Q: Which part of the target does this binder cover, and what are the starting sequences?

Target, a PadR family transcriptional regulator from the TACK group: MIAMCGGKNCSHGGGCHGEERHICLKEVPVRGLLHLFILSLVKNGYVYGAEIYRALREKCGVEAPKALIYGLLRRMEHAGLIASSWDVEGGGPARRKYVISEEGLDYLKDSVENLRKAKGLIDILLTGNMGKQA
Starting binder, a minibinder: SPLSEKEIIGILSVIAANQFPPDSDEEAREALEDAEFVLRYAKENNSPPEIIEFLEEEVEKARRRLRRR

Predicted starting complex, target first:
């Protein structure tokens, strides 16, 4: 169940021993946040699938199967959040290059704000601040 | 009582998943399984009833998507 969050690699990574913690590891799935991490990476210049895959692991602590990441990229393109084109520069095989769309920029901004507000509301519930003072 | 960082991240992941609905039956099932996991995790960690109620609604949203497919 948890392996889909990259927990297997974090559990398997002997180099990650108990001294390192990954926020998406072992106990809580973070798959629902992956498209937002990817949007942020593409916005910040990670434009090839291989770069995005590596950055998810290195910067976000998330290791997911490549098929999941590429499938998510297709979904995001279909939804209009990113666009792709073939990059034929450099003489090697063409590589698919991703760019964030205007809709993707708006979606990322709105989603981050909504998550920030949701966290704030959760904090209010936990502190009991919904009550009126006497 | 405050939620742990893992609980908060799990809750935010469930919210974000419901904001970007899946396109396939397999993805919809995986999203439901993730939401159910986060709900169970919250119950096992004695999260406040308001958090449990919220997560139950998010799980139900994910279930409705599967039923419509």
């Amino acid at each position: 169940m948890i392996a889909m969050c990259g927990g297997k690699n974090c559990s398997h990574g002997g180099g990650c021993h108990g001294e390192e913690r990954h926020i998406c590891l072992k106990e809580v799935p973070v798959r629902g946040l992956l498209h937002l991490f990817i949007l942020s990476l593409v916005k910040n210049g990670y434009v090839y699938g291989a770069e995005i895959y590596r950055a998810l692991r290195e910067k976000c602590g998330v290791e997911a199967p490549k098929a999941l990441i590429y499938g998510l990229l297709r979904r995001m393109e279909h939804a209009g959040l990113i666009a792709s084109s073939w990059d034929v520069e450099g003489g090697g095989p063409a590589r698919r290059k991703y760019v964030i769309s205007e809709e993707g920029l708006d979606y990322l901004k709105d989603s981050v704000e909504n998550l920030r507000k949701a966290k704030g509301l959760i904090d209010i519930l936990l502190t009991g601040n919904m009550g009126k003072q006497a | 009582s405050p939620l742990s960082e893992k609980e908060i991240i799990g809750i935010l992941s469930v919210i974000a998943a419901n904001q970007f609905p899946p396109d396939s039956d397999e993805e919809a099932r995986e999203a439901l399984e993730d939401a159910e996991f986060v709900l169970r995790y919250a119950k096992e960690n004695n999260s406040p009833p308001e958090i449990i109620e919220f997560l139950e609604e998010e799980v139900e949203k994910a279930r409705r998507r599967l039923r419509r497919r």

A: The binder lies across a surface with three regions. One is the loop around target residues Glu20 to Val30, which mixes charged side chains with Val28 and Pro29. The second is a pocket formed by His35, Met76, Ala79 and Leu81, with Arg75 at its edge. The third is the greasy face of a helix running from Leu115 to Leu126. Binder helix 1 runs along the surface, the loop after it carries Phe20 into the pocket, and helix 2 faces the charged loop. The structures and the binding changes discussed here are all a computer model's predictions; none has been observed in an experiment.

Q: The first trial combines p.Gly10Leu on helix 1 with p.Phe20Lys in the loop. How does the pair fare?

A: It comes out behind in the prediction, so the starting design stays. Gly10 only grazes the target's Val28 and Pro29, while Phe20 fills the pocket of His35, Met76, Ala79 and Leu81, and its backbone hydrogen-bonds to Arg75. The model finds no reliable placement for the variant, so its new contacts are unknown. A likely problem is lysine's positive charge near the target's Arg75, but the two substitutions can't be separated.

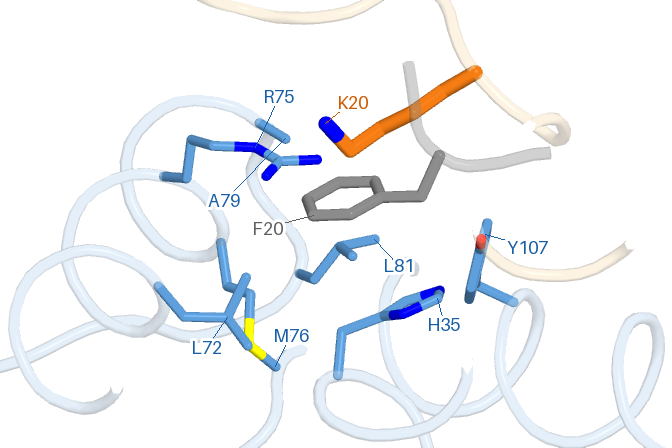
Binder p.Phe20Lys near target His35, Arg75, Met76 and Leu81, with the old side chain gray, the new one orange and the target's residues blue. The close-ups each come from a single predicted structure, whose polar contacts are dashed; the text follows the consensus of the predictions, so the two can differ.

Q: Next come p.Ile11Tyr on helix 1 and p.Glu30Leu on helix 2. What do they do?

A: Together they are predicted to be neutral, and they are not carried forward. Tyr11 keeps Ile11's contact with the target's Ile122. Glu30 forms a salt bridge with the target's Arg31; Leu30 gives that up and rests on Arg21 and Arg31 instead. Binder Asp23 also gains a salt bridge with Arg75, while binder Glu27 loses some contact there. Gains and losses may simply cancel.

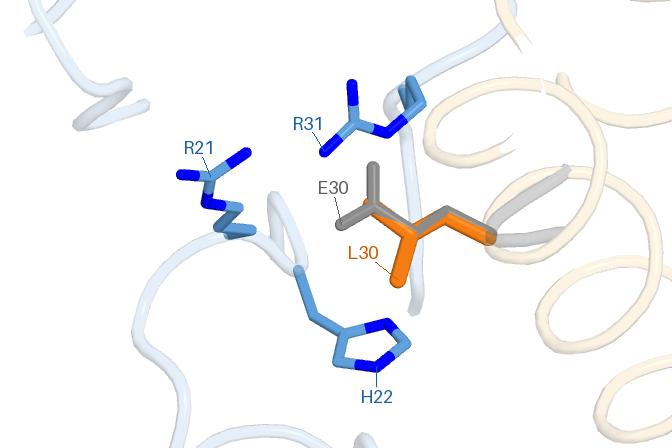
Binder p.Glu30Leu beside target Arg21, His22 and Arg31.

Q: The following trial is a single substitution on helix 1, p.Lys6Gln. Does losing the charge matter?

A: Predicted affinity rises, and Gln6 joins the best design so far. Lys6 has a salt bridge with the target's Glu27 and touches Val28. Gln6 loses that salt bridge, but its side chain hydrogen-bonds to the backbone of Glu27 and Val28 and also reaches Lys26. A neutral, polar side chain probably sits more easily beside Lys26 than another positive charge does.

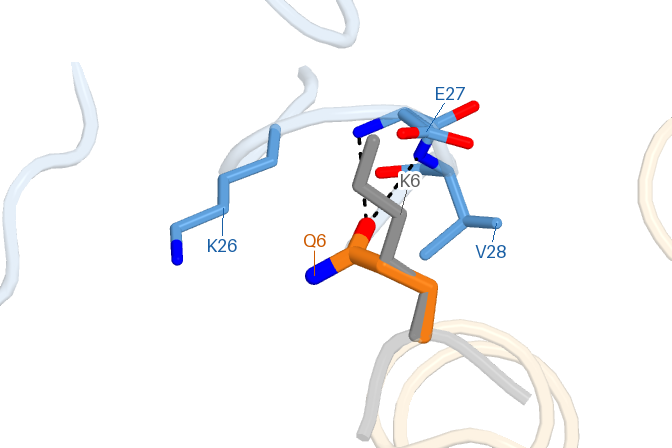
Binder p.Lys6Gln beside target Lys26, Glu27 and Val28.

Q: What of p.Ala16Leu on helix 1 with p.Phe37Arg on helix 2?

A: Predicted affinity falls sharply, and both are dropped. Ala16 sits lightly against the target's Gly32, Leu33, His35, Leu36 and Leu115, and Phe37 covers His22, Val28 and Pro29. The model gives no dependable pose for the variant. Extra bulk at 16 and a charge in place of an aromatic ring at 37 are both plausible causes, and this trial can't tell them apart.

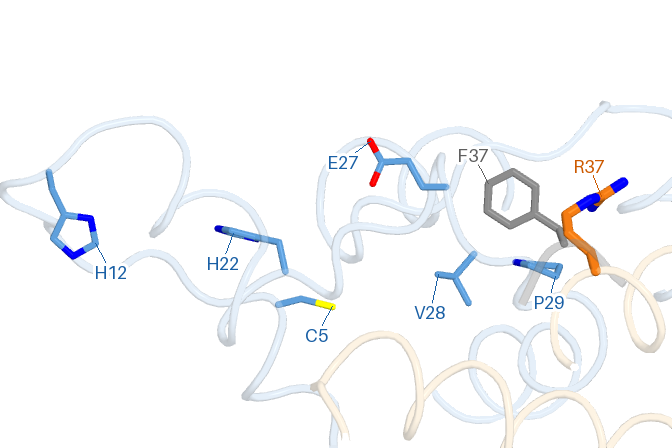
Binder p.Phe37Arg near target Cys5, His22, Val28 and Pro29.

Q: Then p.Phe37Leu is tried alone. Is any greasy side chain enough there?

A: Apparently not: the substitution is predicted to be deleterious, and Phe37 stays. Leu37 keeps its contact with the target's Pro29 but loses His22 and Val28. Elsewhere, Gln6 loses its hold on target Glu27, and Leu3 no longer meets Ile122. Leucine is smaller and lacks the aromatic ring, which probably leaves this patch less well covered.

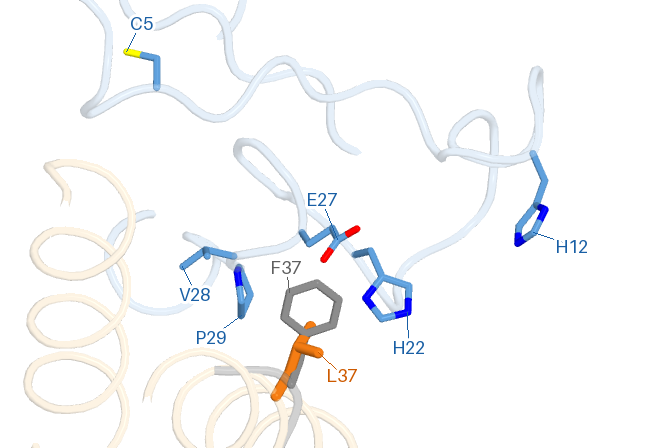
Binder p.Phe37Leu near target His22, Val28 and Pro29.

Q: The next pair is p.Leu3Phe, near the start of helix 1, and p.Glu30Trp on helix 2. What happens?

A: The pair comes out ahead in the prediction, and both are carried forward. Leu3 rests on the target's Ile122 and Leu126, whereas Phe3 makes only slight contact with Glu27. Trp30 trades Glu30's salt bridge with Arg31 for broad contact with Arg21 and Arg31. Binder Ile8 now reaches Leu126, and Leu12 reaches Ala118 and Lys119, though Asp34 loses its salt bridge with Arg31. Trp30's large aromatic surface may help, but the gain belongs to the pair.

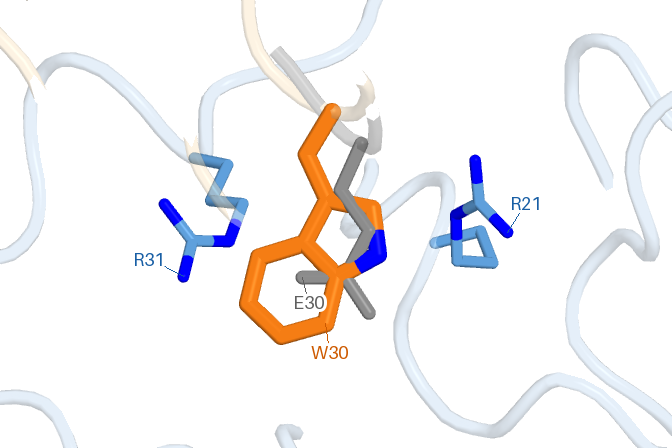
Binder p.Glu30Trp beside target Arg21 and Arg31.

Q: How does p.Pro22Ala, in the loop, compare with the best design so far?

A: It is predicted to be neutral, and Pro22 stays. Proline and alanine alike make only slight contact with the target's Arg75. With so little contact to lose, the small change in size probably matters little.

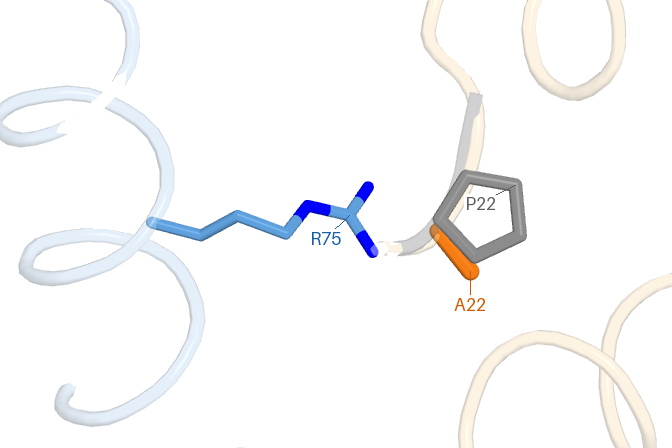
Binder p.Pro22Ala beside target Arg75.

Q: Now p.Phe20Ile is tried alone in the loop. Can isoleucine replace the ring?

A: In the prediction it falls far behind, so Phe20 is kept. Ile20 still touches the target's His35 but loses Arg75, Met76, Ala79 and Leu81, along with the backbone hydrogen bond to Arg75. Binder Ile15 also loses Leu115, and the backbone of Gln19 loses its hydrogen bond to Tyr107. The likely reason is that isoleucine is too small to fill the pocket as phenylalanine does.

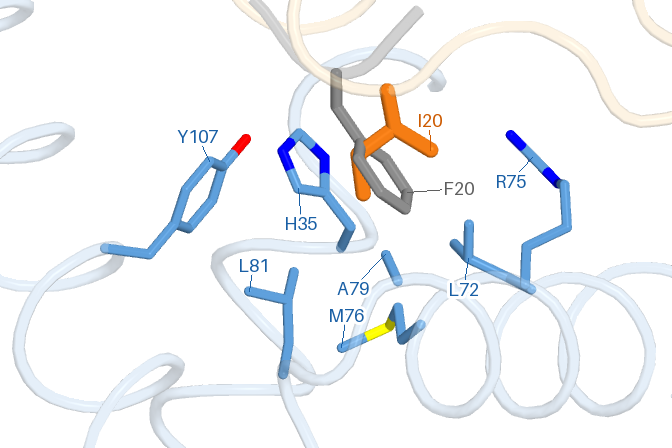
Binder p.Phe20Ile near target His35, Arg75, Met76, Ala79 and Leu81.

Q: What about p.Gln6Lys, which restores the original lysine on helix 1, with p.Asp34Asn on helix 2?

A: The pair is predicted to be strongly deleterious, and neither is kept. Gln6 touches the target's Lys26 and Val28 and hydrogen-bonds to the backbone of Glu27; Lys6 has no lasting contact. Asp34 hydrogen-bonds to His22 and rests on Pro29, while Asn34 makes only slight contact. Binder Tyr41 also loses Glu27 and Val28, outweighing small gains by Ala16 and Gln19. Lysine's charge near Lys26 may contribute, but the shares of the two substitutions are unknown.

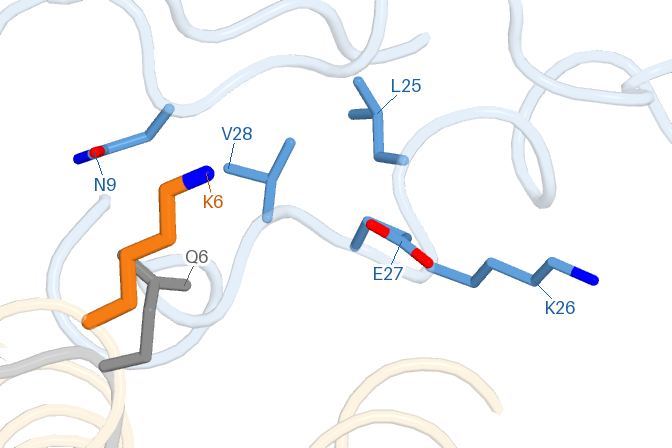
Binder p.Gln6Lys near target Lys26, Glu27 and Val28.

Q: Next, p.Pro22Arg in the loop is paired with p.Tyr41Phe on helix 2. What does the model say?

A: Predicted affinity falls, and the best design so far is unchanged. Arg22 touches the target's Arg75 as lightly as Pro22 does. Phe41 keeps Val28 but loses Tyr41's contact and hydrogen bond with Glu27. Binder Asp34 regains a salt bridge with Arg31, yet that does not rescue the pair. The missing hydroxyl at 41 is one plausible cause; a second positive charge near Arg75 is another.

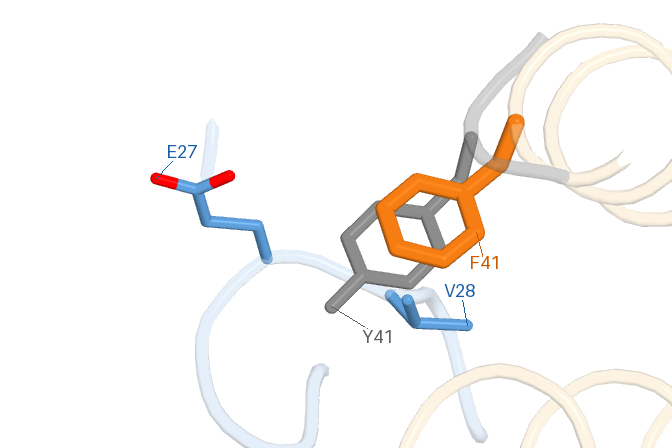
Binder p.Tyr41Phe beside target Glu27 and Val28.

Q: p.Phe37Leu is tried again, now with Gln6, Phe3 and Trp30 in place. Does the new background change the answer?

A: No, it again comes out behind, and Phe37 remains. Leu37 keeps the target's His22 and Pro29 but loses Cys5. Gln6 loses its hydrogen bond to the backbone of Glu27, while Tyr41's hydrogen bond to Glu27 moves to that residue's backbone. As before, the smaller side chain without a ring probably covers the patch less well.

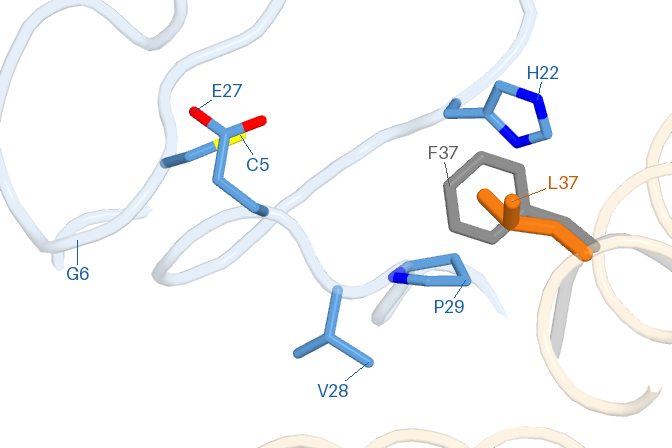
Binder p.Phe37Leu near target Cys5, His22 and Pro29.

Q: And p.Leu12Val on helix 1 with p.Phe20Trp in the loop?

A: Predicted affinity drops steeply, and both are rejected. Leu12 rests on the target's Leu115, Ala118 and Lys119, and Phe20 occupies the pocket beside Arg75. No trustworthy pose emerges for the variant, so the contacts cannot show what fails. Tryptophan may be too large for the pocket and valine too short to span Leu12's contacts, but the blame can't be divided.

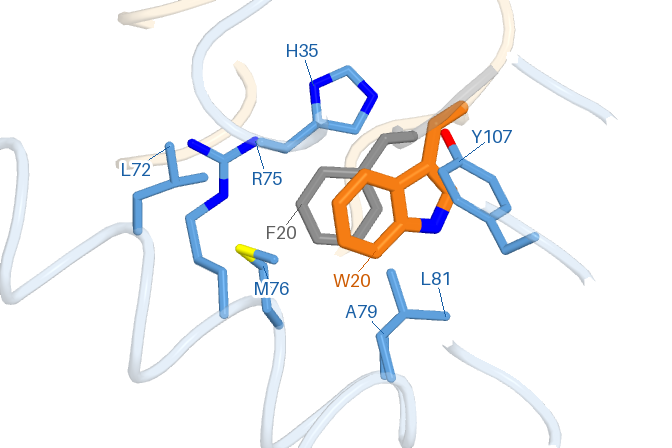
Binder p.Phe20Trp near target His35, Arg75, Met76, Ala79 and Leu81.

Q: What if Trp30 on helix 2 becomes glutamine, p.Trp30Gln?

A: The change is predicted to be neutral, and Trp30 stays. Gln30 keeps contact with the target's Arg31 but gives up Arg21. A polar side chain probably suits this charged, open spot about as well as the large ring, so Trp30 does not look essential.

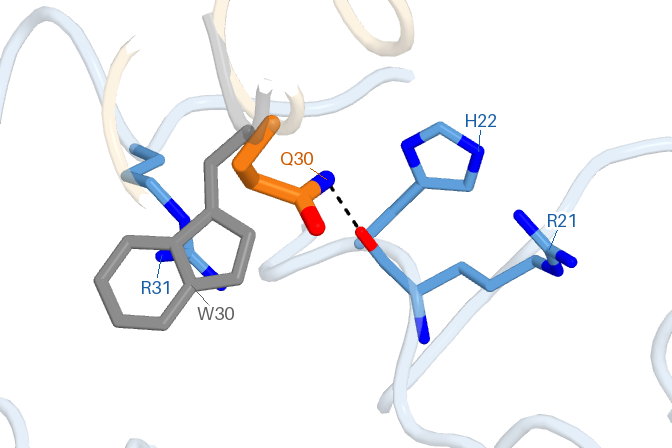
Binder p.Trp30Gln beside target Arg21, His22 and Arg31.

Q: The next trial joins p.Leu12Val on helix 1 to p.Phe37Arg on helix 2. How does it turn out?

A: It lands far behind in the prediction, and neither is adopted. Leu12 covers the target's Leu115, Ala118 and Lys119; Phe37 covers Cys5, His22 and Pro29. Once more the model cannot place the variant with confidence. Swapping a greasy ring for a charge at 37 is a likely burden, but Leu12Val may add to it.

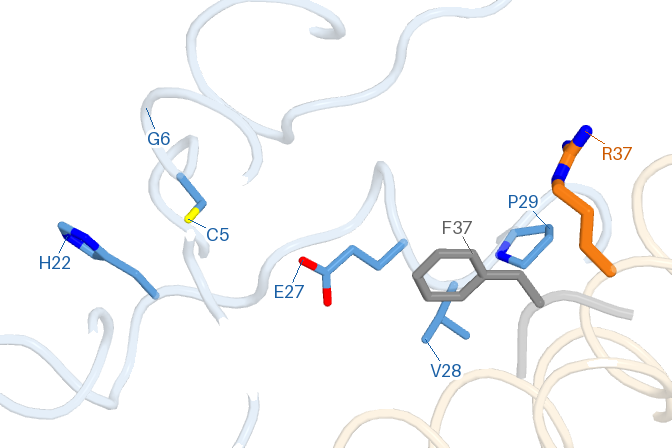
Binder p.Phe37Arg near target Cys5, His22, Val28 and Pro29.

Q: p.Phe20Ile returns, this time with p.Ser4Ala on helix 1. Is the result any different?

A: The pair is still predicted to be deleterious, and Phe20 stays. Ile20 again keeps only the target's His35, losing the rest of the pocket and the backbone hydrogen bond to Arg75. Gln19's backbone also loses Tyr107. Ser4's faint contact with Leu126 and Thr127 disappears in Ala4. Isoleucine's smaller size probably explains much of the fall, given its poor showing alone.

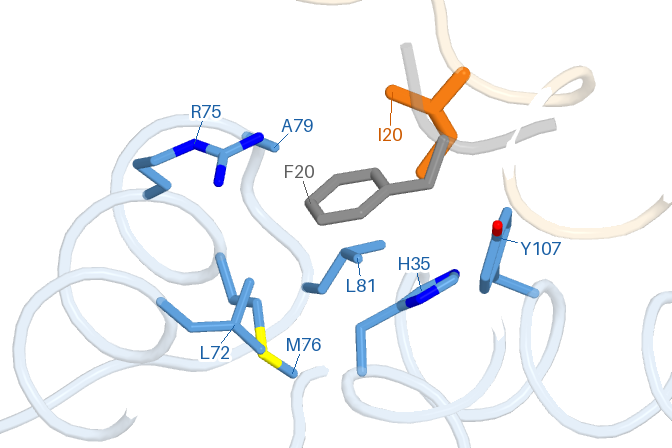
Binder p.Phe20Ile near target His35, Arg75, Met76, Ala79 and Leu81.

Q: What do p.Ala17Gly, late in helix 1, and p.Glu27Asp on helix 2 do together?

A: Predicted affinity rises, and both enter the best design so far. Ala17 only brushes the target's Gly32, while Gly17 forms a backbone-to-backbone hydrogen bond with it. Asp27 keeps binder Glu27's contact and salt bridge with Arg75, as its retained negative charge would allow. Binder Arg29 gains a salt bridge with Glu20, and Trp30 reaches His22, though Gln19's backbone loses Tyr107. The contacts do not show which substitution matters more.

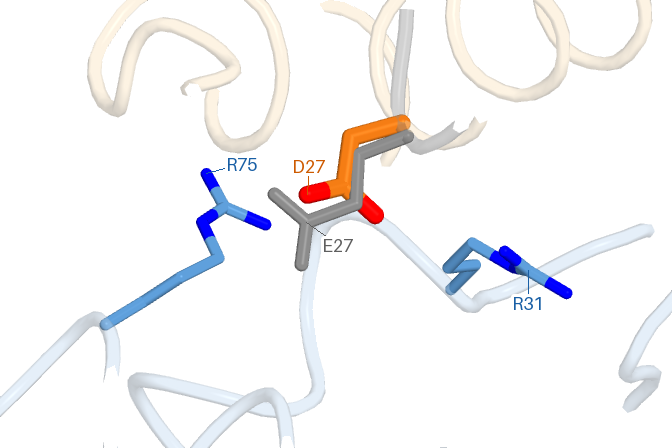
Binder p.Glu27Asp beside target Arg31 and Arg75.

Q: That was the last trial. Which design finishes best?

A: The one just formed, carrying p.Leu3Phe, p.Lys6Gln, p.Ala17Gly, p.Glu27Asp and p.Glu30Trp. Its predicted affinity is far above that of the starting design, and the model is confident in its interface.

Final binder: SPFSEQEIIGILSVIAGNQFPPDSDEDARWALEDAEFVLRYAKENNSPPEIIEFLEEEVEKARRRLRRR

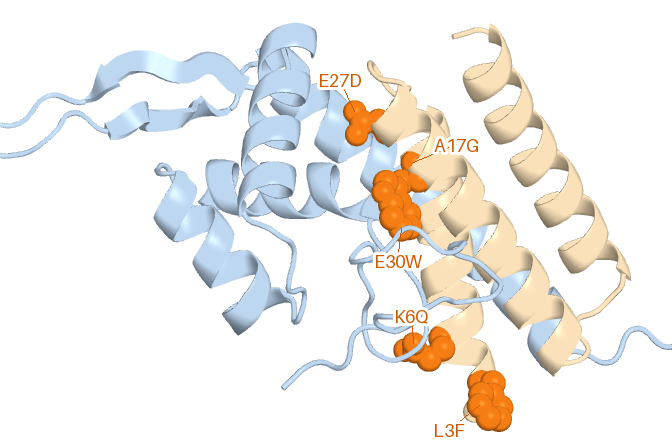
The whole final complex, with the target pale blue, the binder pale orange and the side chains that differ from the start shown as orange spheres.

Q: So what does this target want from a binder?

A: The predictions favor phenylalanine at binder position 20, in the pocket of His35, Met76, Ala79 and Leu81 beside Arg75. Isoleucine fails there alone and in company; lysine and tryptophan fail only in pairs, so the case against them is less certain. Position 37 also favors phenylalanine, against Cys5, His22 and Pro29. Leucine is worse there in both trials, and arginine appears only in pairs that do far worse.

At position 6, the predictions favor a neutral, polar glutamine that can hydrogen-bond to the backbone around target Glu27, with lysine the weaker choice. Tyrosine at 41 and aspartate at 34 make useful-looking contacts with Glu27 and His22, but their replacements were tested only alongside others. The same doubt covers Leu12, which lies on the Leu115 helix with other greasy side chains.

Near Arg75, negative charges at binder positions 23 and 27 suit the target, and either aspartate or glutamate can make the salt bridge at 27. Positions 22 and 30 are more forgiving: alanine replaces Pro22, and glutamine replaces Trp30, at no clear predicted cost. What the predictions advise against most clearly is shrinking the aromatic side chains at 20 and 37; placing a positive charge at either looks risky too, though less firmly established.